# Designing a minibinder against a YbaB/EbfC family protein

The target is a YbaB/EbfC DNA-binding family protein from Rathayibacter.

Target sequence: MRRIHYAEGSVLTGDDIADAVLEYARMLASTATAATVEIPVRRGEGVLTARLLLGPSSQMLVEDEPEDAAEIVDEALVADLADRARRLGRPVPMATDDDLAIPLDVLDY

Starting binder sequence: QSLLRRLRRQLRVLRAFPNYRFRFERFPAGSWSLTATRRRSGDEYFFAVPPAAGAADGGDAADDAVEREFARRLRRMIRTLRRRQ

Folding the sequences together gives this model.
Amino acid sequence: MRRIHYAEGSVLTGDDIADAVLEYARMLASTATAATVEIPVRRGEGVLTARLLLGPSSQMLVEDEPEDAAEIVDEALVADLADRARRLGRPVPMATDDDLAIPLDVLDY
Amino acid sequence: QSLLRRLRRQLRVLRAFPNYRFRFERFPAGSWSLTATRRRSGDEYFFAVPPAAGAADGGDAADDAVEREFARRLRRMIRTLRRRQ
Repeated sequence: MRRIHYAEGSVLTGDDIADAVLEYARMLASTATAATVEIPVRRGEGVLTARLLLGPSSQMLVEDEPEDAAEIVDEALVADLADRARRLGRPVPMATDDDLAIPLDVLDY
Repeated sequence: QSLLRRLRRQLRVLRAFPNYRFRFERFPAGSWSLTATRRRSGDEYFFAVPPAAGAADGGDAADDAVEREFARRLRRMIRTLRRRQ
């Protein structure tokens, strides 16, 4: 499973769910948009619903957290988040905007 | 340009983290983002700072606000990277 660190706390959820949330958060930032998502999270031995407000001013850390317990899986949720992300970020040539993307493995100074 | 140069200067500290790959991007809506990916695990740390509120008079003051917020977010990321290095 993966831990999402967001705001002042963190939640533990399934790998695919965490990846979909992170991708959606990136697309929300790229379009200066906010949205609420509800995801299943593990808390102790139970599963609860967490409500996250993702916004253009987001800071999110997703890290692997190996777990022996059964993974949380929700394919319908993953598909929904992917659809939301896709509707925000259509593939468009971004030559002028790509001029501002600076890979730090080439920044020496 | 001035804002871009000021933000890039803050990123010089990232050279202390060779186990991470970084992407610094400006999105079409004007947001600035930094993504750190740990090379071995693929763990991903991300933050984005929106442009200052879209007032027409947001020149130097707006740039200063973005620079300050970016610095706060970067410091938080750096603390996390140091703990997990």

All structures and binding outcomes here come from computation, with no experimental measurement behind them.

## The binder's sheet against the target's strand and helix

Design 1 makes Y45->R + A48->E in the binder's third strand. Y45 rests against target L61, while A48 shares a backbone hydrogen bond with target S58. The design ranks lower than the starting binder, which remains the incumbent, the best design so far and the basis for the next mutations. The model cannot place the variant reliably, so its contacts are unknown. Plausibly, long charged side chains suit neither the leucine surface nor the space an alanine occupies.

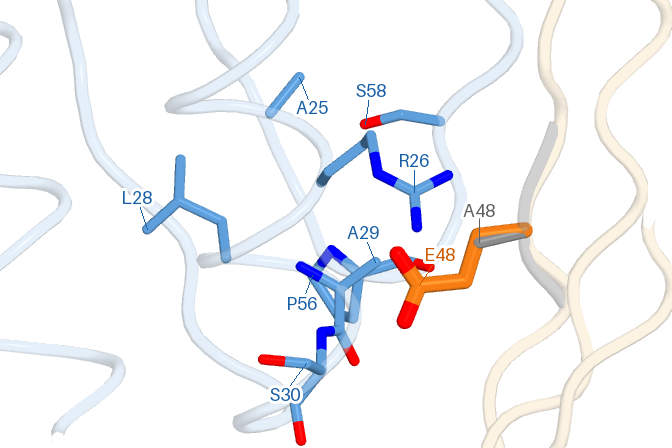
A48->E laid onto the earlier pose, with the old side chain gray, the new one orange, and target residues including A25, A29 and S58 blue. The close-ups each come from a single predicted structure, whose polar contacts are dashed; the text counts only contacts that most of the models share.

Design 2 tries F27->S + T35->Y. Binder F27 lies against A29 and S30 of the target helix, and T35 hydrogen-bonds to target R26. Predicted affinity falls, and no dependable pose emerges. Serine probably covers too little of the helix, or tyrosine may crowd the arginine.

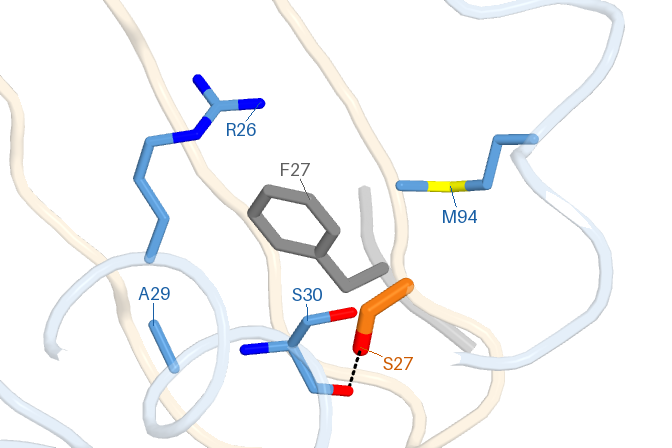
F27->S beside target R26, A29 and S30.

Design 3 replaces two phenylalanines, F27->H + F46->L. F27 touches target A29 and S30, while F46 leans on target L22 and R26 and pairs its backbone with target M60. The design is predicted to bind far better and becomes the incumbent.

H27 keeps the old contacts, reaches target R26 and P91, and hydrogen-bonds to target S30. L46 retains the backbone pairing and sits against target A25 and R26. Nearby, binder P28 gains contact with target S30 and R90, and binder S31 settles against target A29. Histidine offers a flat ring with polar nitrogens, which seems to suit this partly polar surface, and the smaller leucine may let the sheet fit the helix more snugly. Their contributions cannot be separated.

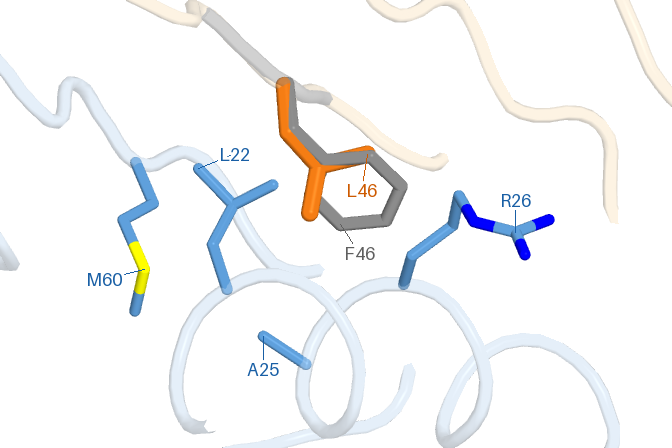
F46->L among target L22, A25, R26 and M60, with the old binder laid onto the new pose.

## The first helix and the edges of the sheet

Design 4 introduces L11->S + E25->L. In the new incumbent, L11 of the first helix contacts target L100, and E25 forms a salt bridge with target R26 while lying against target P91 and V92. By the model, this design is far less likely to bind, and its placement is uncertain. Either loss could matter, since serine gives up a hydrophobic contact and leucine cannot make a salt bridge.

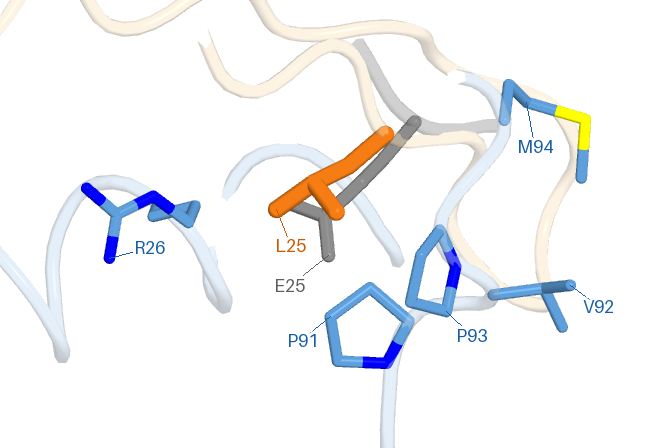
E25->L near target R26, P91 and V92.

In design 5, L11->K + R15->M, both mutations face target L100, which L11 rests on and R15 only grazes. Predicted affinity falls steeply, with no trustworthy bound arrangement. A charge beside the target leucine is a likely cost, though removing the arginine may contribute.

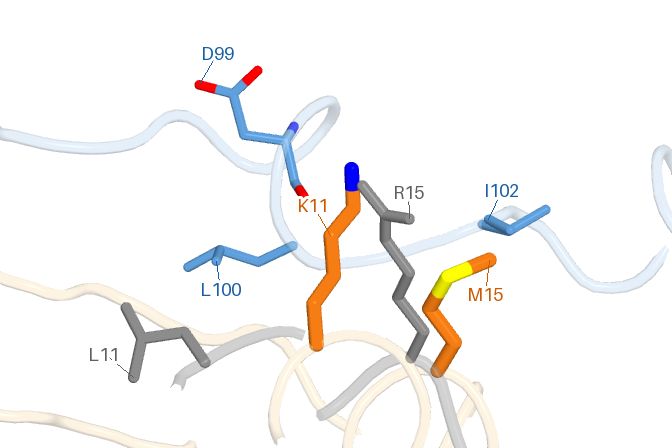
L11->K + R15->M laid onto the earlier pose, near target D99, L100 and I102.

Design 6 combines L11->E + P18->N. Unlike L11, with its partner target L100, the loop residue P18 has no consistent target contact. The design ranks far lower, and the model finds no convincing complex. Neutral polar, positive and negative replacements at position 11 have now fared alike, suggesting a need for hydrophobicity, although each came with another mutation.

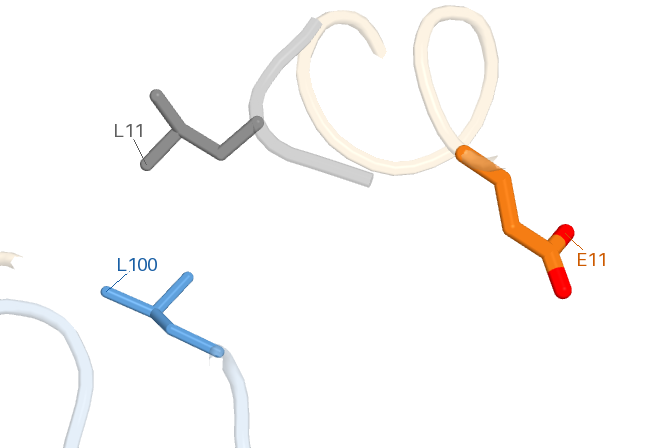
L11->E laid onto the earlier pose, beside target L100.

Design 7 makes L14->M + F47->S. L14 brushes target L100, and F47, in the third strand, covers target Q59. The variant is predicted to bind much worse and lacks a reliable pose. Leucine to methionine is conservative, so suspicion falls mainly on losing the aromatic ring, which may support both the interface and the binder's fold.

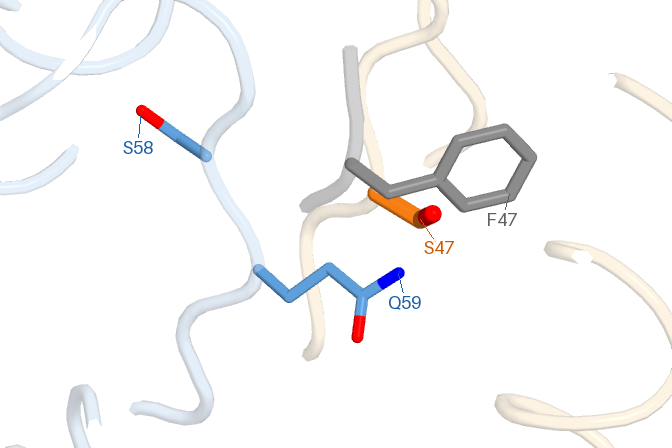
F47->S next to target S58 and Q59.

Design 8 puts aromatics on both edges of the sheet with R26->Y + E44->W. Binder R26 pairs its backbone with target V92 and touches target M94. E44 pairs with target V62 and contacts target L22, close to the like charge of target D19. Predicted affinity falls sharply. With no credible pose, the cause is unclear, but bulky rings may disturb strand pairing enough to outweigh any relief of charge repulsion.

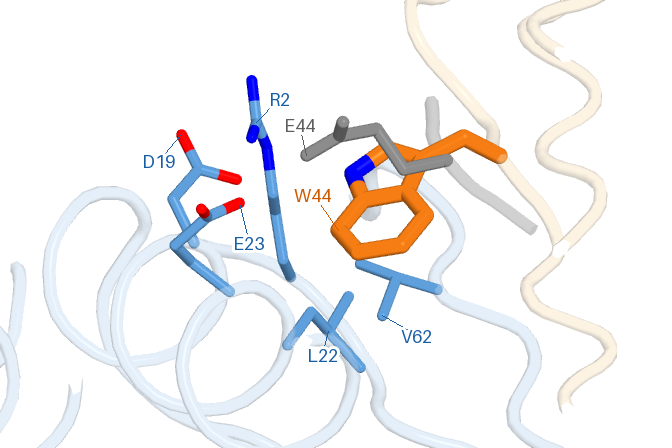
E44->W among target D19, L22, E23 and V62.

## The loop before the third strand and the face of the sheet

Design 9 tests H27->N + D43->S. H27 spans target R26, A29, S30 and P91 and hydrogen-bonds to that serine. D43 touches target E63 and hydrogen-bonds to the backbone of target D64. The pair is predicted to diminish binding greatly, leaving the binder's position unresolved. Both replacements can still form hydrogen bonds, so polarity alone seems insufficient without the right reach and shape.

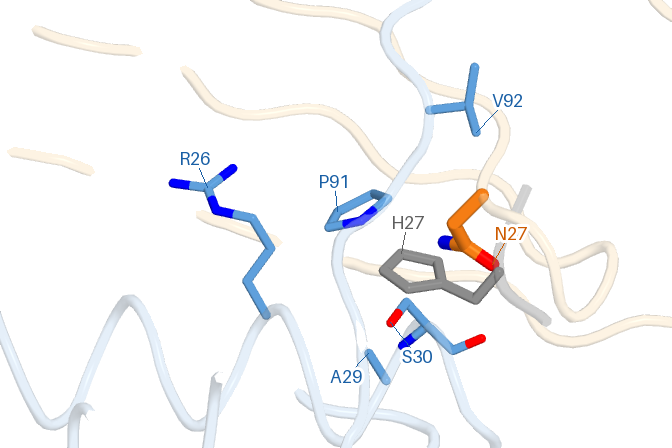
H27->N beside target R26, A29, S30 and P91.

Design 10 makes S33->T + D43->N. S33, in the middle strand, only skims target R26, and D43 meets target E63 and the backbone of target D64. This design ranks higher and becomes the incumbent, carrying both mutations forward alongside H27 and L46.

T33 now rests against target R26, while N43 preserves the aspartate's contacts. Binder H27 also reaches target M27, L46 reaches target L22, and the G42 backbone hydrogen-bonds to target D64. Threonine's extra methyl group may improve packing, while asparagine keeps the shape of aspartate without bringing negative charge to an acidic patch. Either or both could explain the gain.

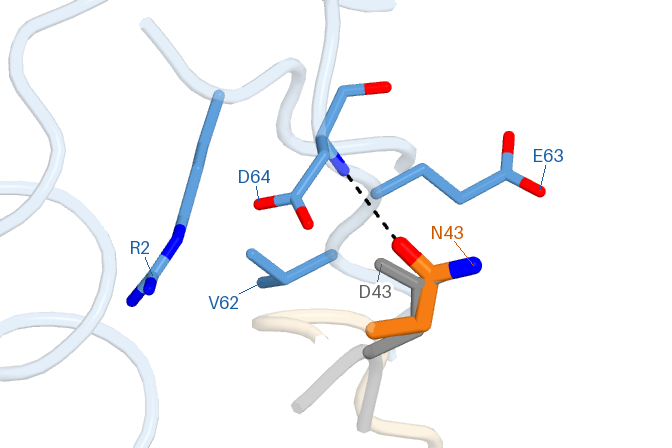
D43->N near target V62, E63 and D64.

## The first strand and the target's C-terminal stretch

Design 11 applies F24->L + R26->Q. F24 pairs its backbone with target M94 and lies against target M94 and A95. Binder R26 pairs with target V92 and also touches M94. The design is predicted to bind worse.

Both new residues keep those contacts, and L24 adds a backbone bond to target A95. Elsewhere, gains include a salt bridge from binder R39 to target D97, but binder F22 leaves target L100, and binder R23 loses its salt bridge to target E23 and its contact with target R26. These indirect losses may outweigh the gains.

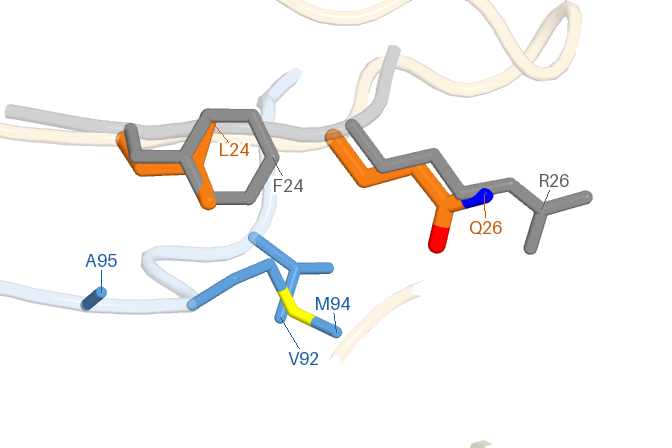
F24->L + R26->Q along target V92, M94 and A95.

Design 12 pairs E25->F + N43->D. E25 holds the salt bridge to target R26 and touches target P91, while N43 sits by target E63 and bonds to the D64 backbone. By the model, the result is much less likely to bind. The pose shifts, leaving F25 in only glancing contact with target M94, D97 and L100, and the salt bridge from binder R23 to target E23 disappears. D43 keeps its hydrogen bond but faces the negative charges of target E63 and D64. Lost attraction and added repulsion probably compound each other.

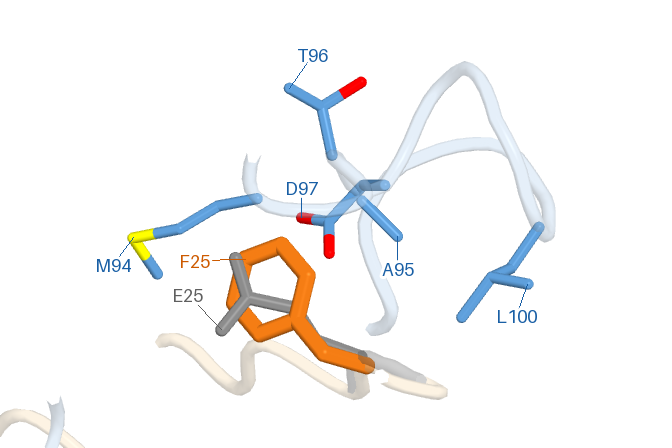
E25->F near target M94, D97 and L100, with the old binder laid onto the new pose.

Design 13 changes both binder helices through L11->P + R76->K. L11 contacts target L100, and R76 lies against target Q59. It ranks far below the incumbent, with no well-defined complex. Proline lacks the backbone NH that a helix needs, so it may distort the first helix, and lysine may not reproduce the arginine's contact.

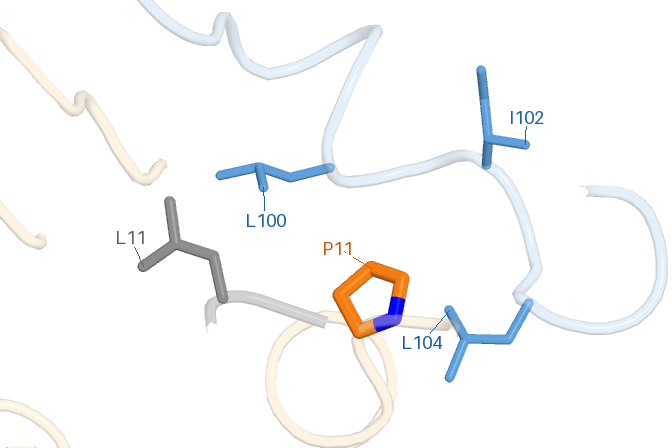
L11->P laid onto the earlier pose, near target L100, I102 and L104.

Design 14 carries R12->Y + H27->V. R12 has only a marginal contact with target L104, whereas H27 nestles between the target helix and target P91, bonded to target S30. Predicted affinity falls a long way, and the model cannot settle on a pose. Valine has neither a ring nor a hydrogen-bonding side chain, making it the likelier cause.

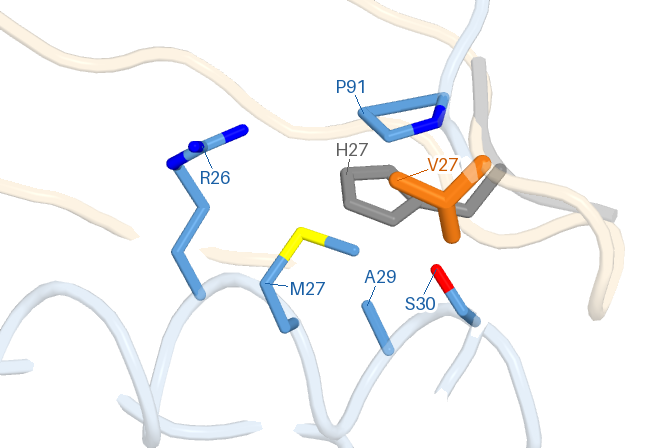
H27->V laid onto the earlier pose, among target R26, M27, A29, S30 and P91.

Design 15 replaces two arginines, R12->D + R21->Q. R12 grazes target L104, and R21 rests against target D97. These mutations are predicted to diminish binding. D12 makes no lasting contact, while Q21 still touches D97. Such small contact changes explain little, but a less positive binder may be less attracted to the target's acidic C-terminal stretch.

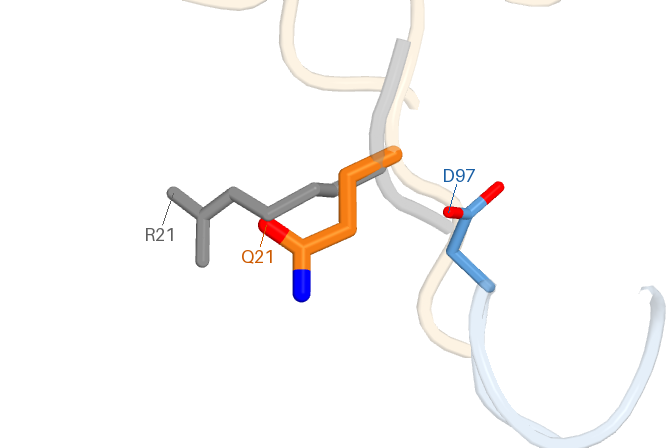
R21->Q beside target D97.

Design 16 makes R21->I + G42->A. R21 contacts target D97, and the backbone of loop residue G42 hydrogen-bonds to target D64. The design is predicted to bind far worse. In a shifted pose, I21 has no steady partner, and A42 merely brushes target R2, V62 and D64. Binder L4 and F22 also lose target M94 and L100, respectively. The loop may need a backbone shape that glycine adopts easily, and isoleucine offers little to an aspartate.

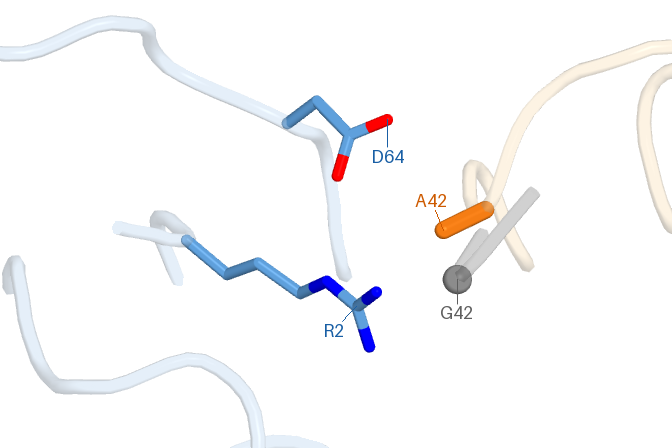
G42->A near target R2 and D64.

## Packing around target L22 and L100

Design 17 combines L11->K + L46->N. L11 touches target L100, while L46 fits against target L22, A25 and R26 and pairs its backbone with target M60. The variant ranks much lower and cannot be positioned with confidence. Both mutations put polar groups at largely nonpolar contacts, where shedding water is probably costly.

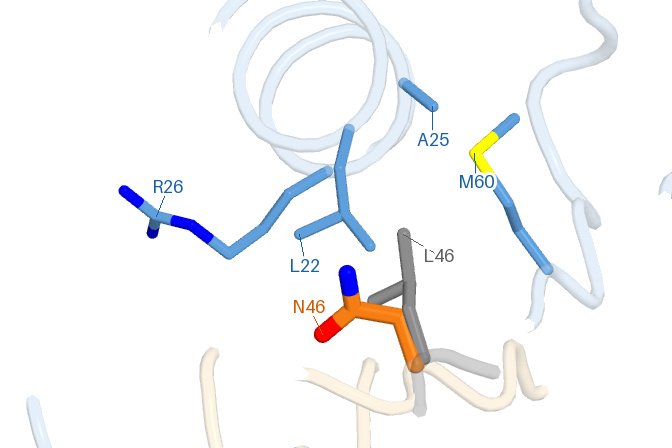
L46->N laid onto the earlier pose, among target L22, A25, R26 and M60.

Design 18 exchanges side chains with F24->L + L46->F. F24 lies along target M94 and A95, and L46 faces target L22, A25 and R26. Predicted affinity falls greatly. Both positions keep their backbone pairing, and F46 adds packing against target M60, yet binder R23 loses target E23 and R26, and H27 loses target A29. Design 11 shares F24->L and suffers less, which suggests, without isolating it, that the larger ring at 46 displaces neighboring contacts.

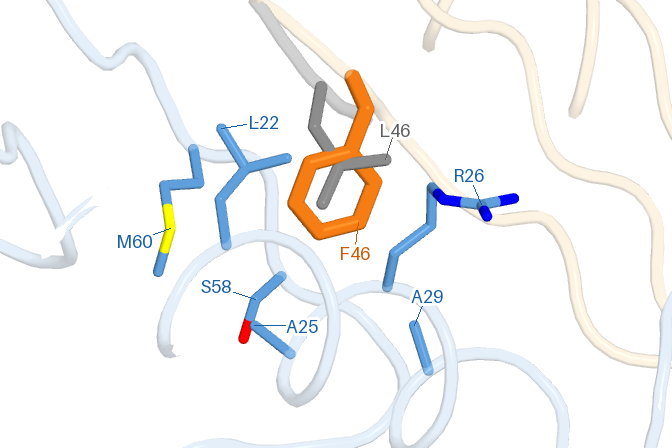
L46->F among target L22, A25, R26, A29 and M60.

Design 19 introduces L11->P + R15->P in the first helix, where L11 meets target L100 and R15 meets target P103. By the model, it is far less likely to bind, and no reliable pose results. Prolines about a turn apart probably disrupt the helix that presents these contacts.

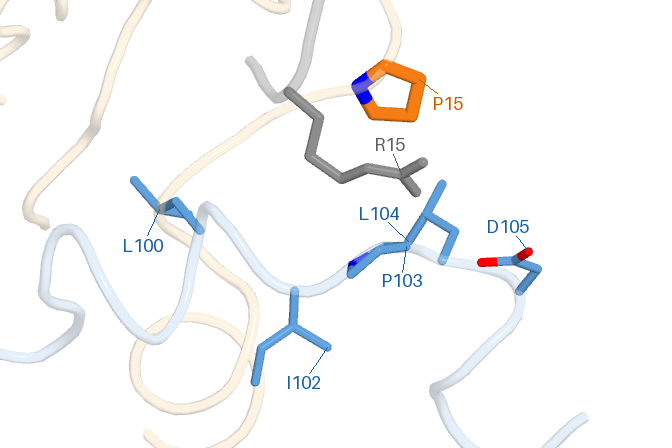
R15->P laid onto the earlier pose, near target L100, P103 and L104.

## The whole interface

The best binder is design 10, which carries F27->H + S33->T + D43->N + F46->L. It is predicted to bind far better than the start, and its interface is modelled with confidence.

Final binder sequence: QSLLRRLRRQLRVLRAFPNYRFRFERHPAGSWTLTATRRRSGNEYLFAVPPAAGAADGGDAADDAVEREFARRLRRMIRTLRRRQ

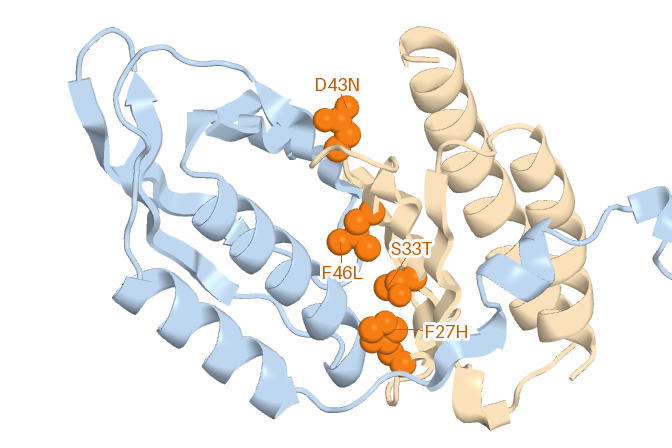
The final complex, with the target pale blue, the binder pale orange, and side chains that differ from the start as orange spheres.

The predictions favor a sheet that pairs with the target along both edges. Binder positions 44, 46 and 48 make backbone hydrogen bonds to target V62, M60 and S58, while positions 24 and 26 pair with target M94 and V92. Because mutations always came in pairs, the side-chain preferences are inferences.

Facing the target helix, the favored binder has histidine at 27 for packing and hydrogen bonding, leucine at 46 for moderate hydrophobic bulk, and threonine at 33. Glutamate at 25 and arginine at 23 complement target R26 and E23. Beside target E63 and D64, the predictions favor glycine at 42 and neutral asparagine at 43. They also favor keeping leucine at 11 against target L100, phenylalanines at 24 and 47, and arginines at 12 and 21 near the acidic C-terminal stretch.

The model's rankings argue against polar residues at 11, prolines in the first helix, a larger or polar side chain at 46, bulky aromatics at 26 and 44, charges at 45 and 48, and added negative charge near the target's acidic patches.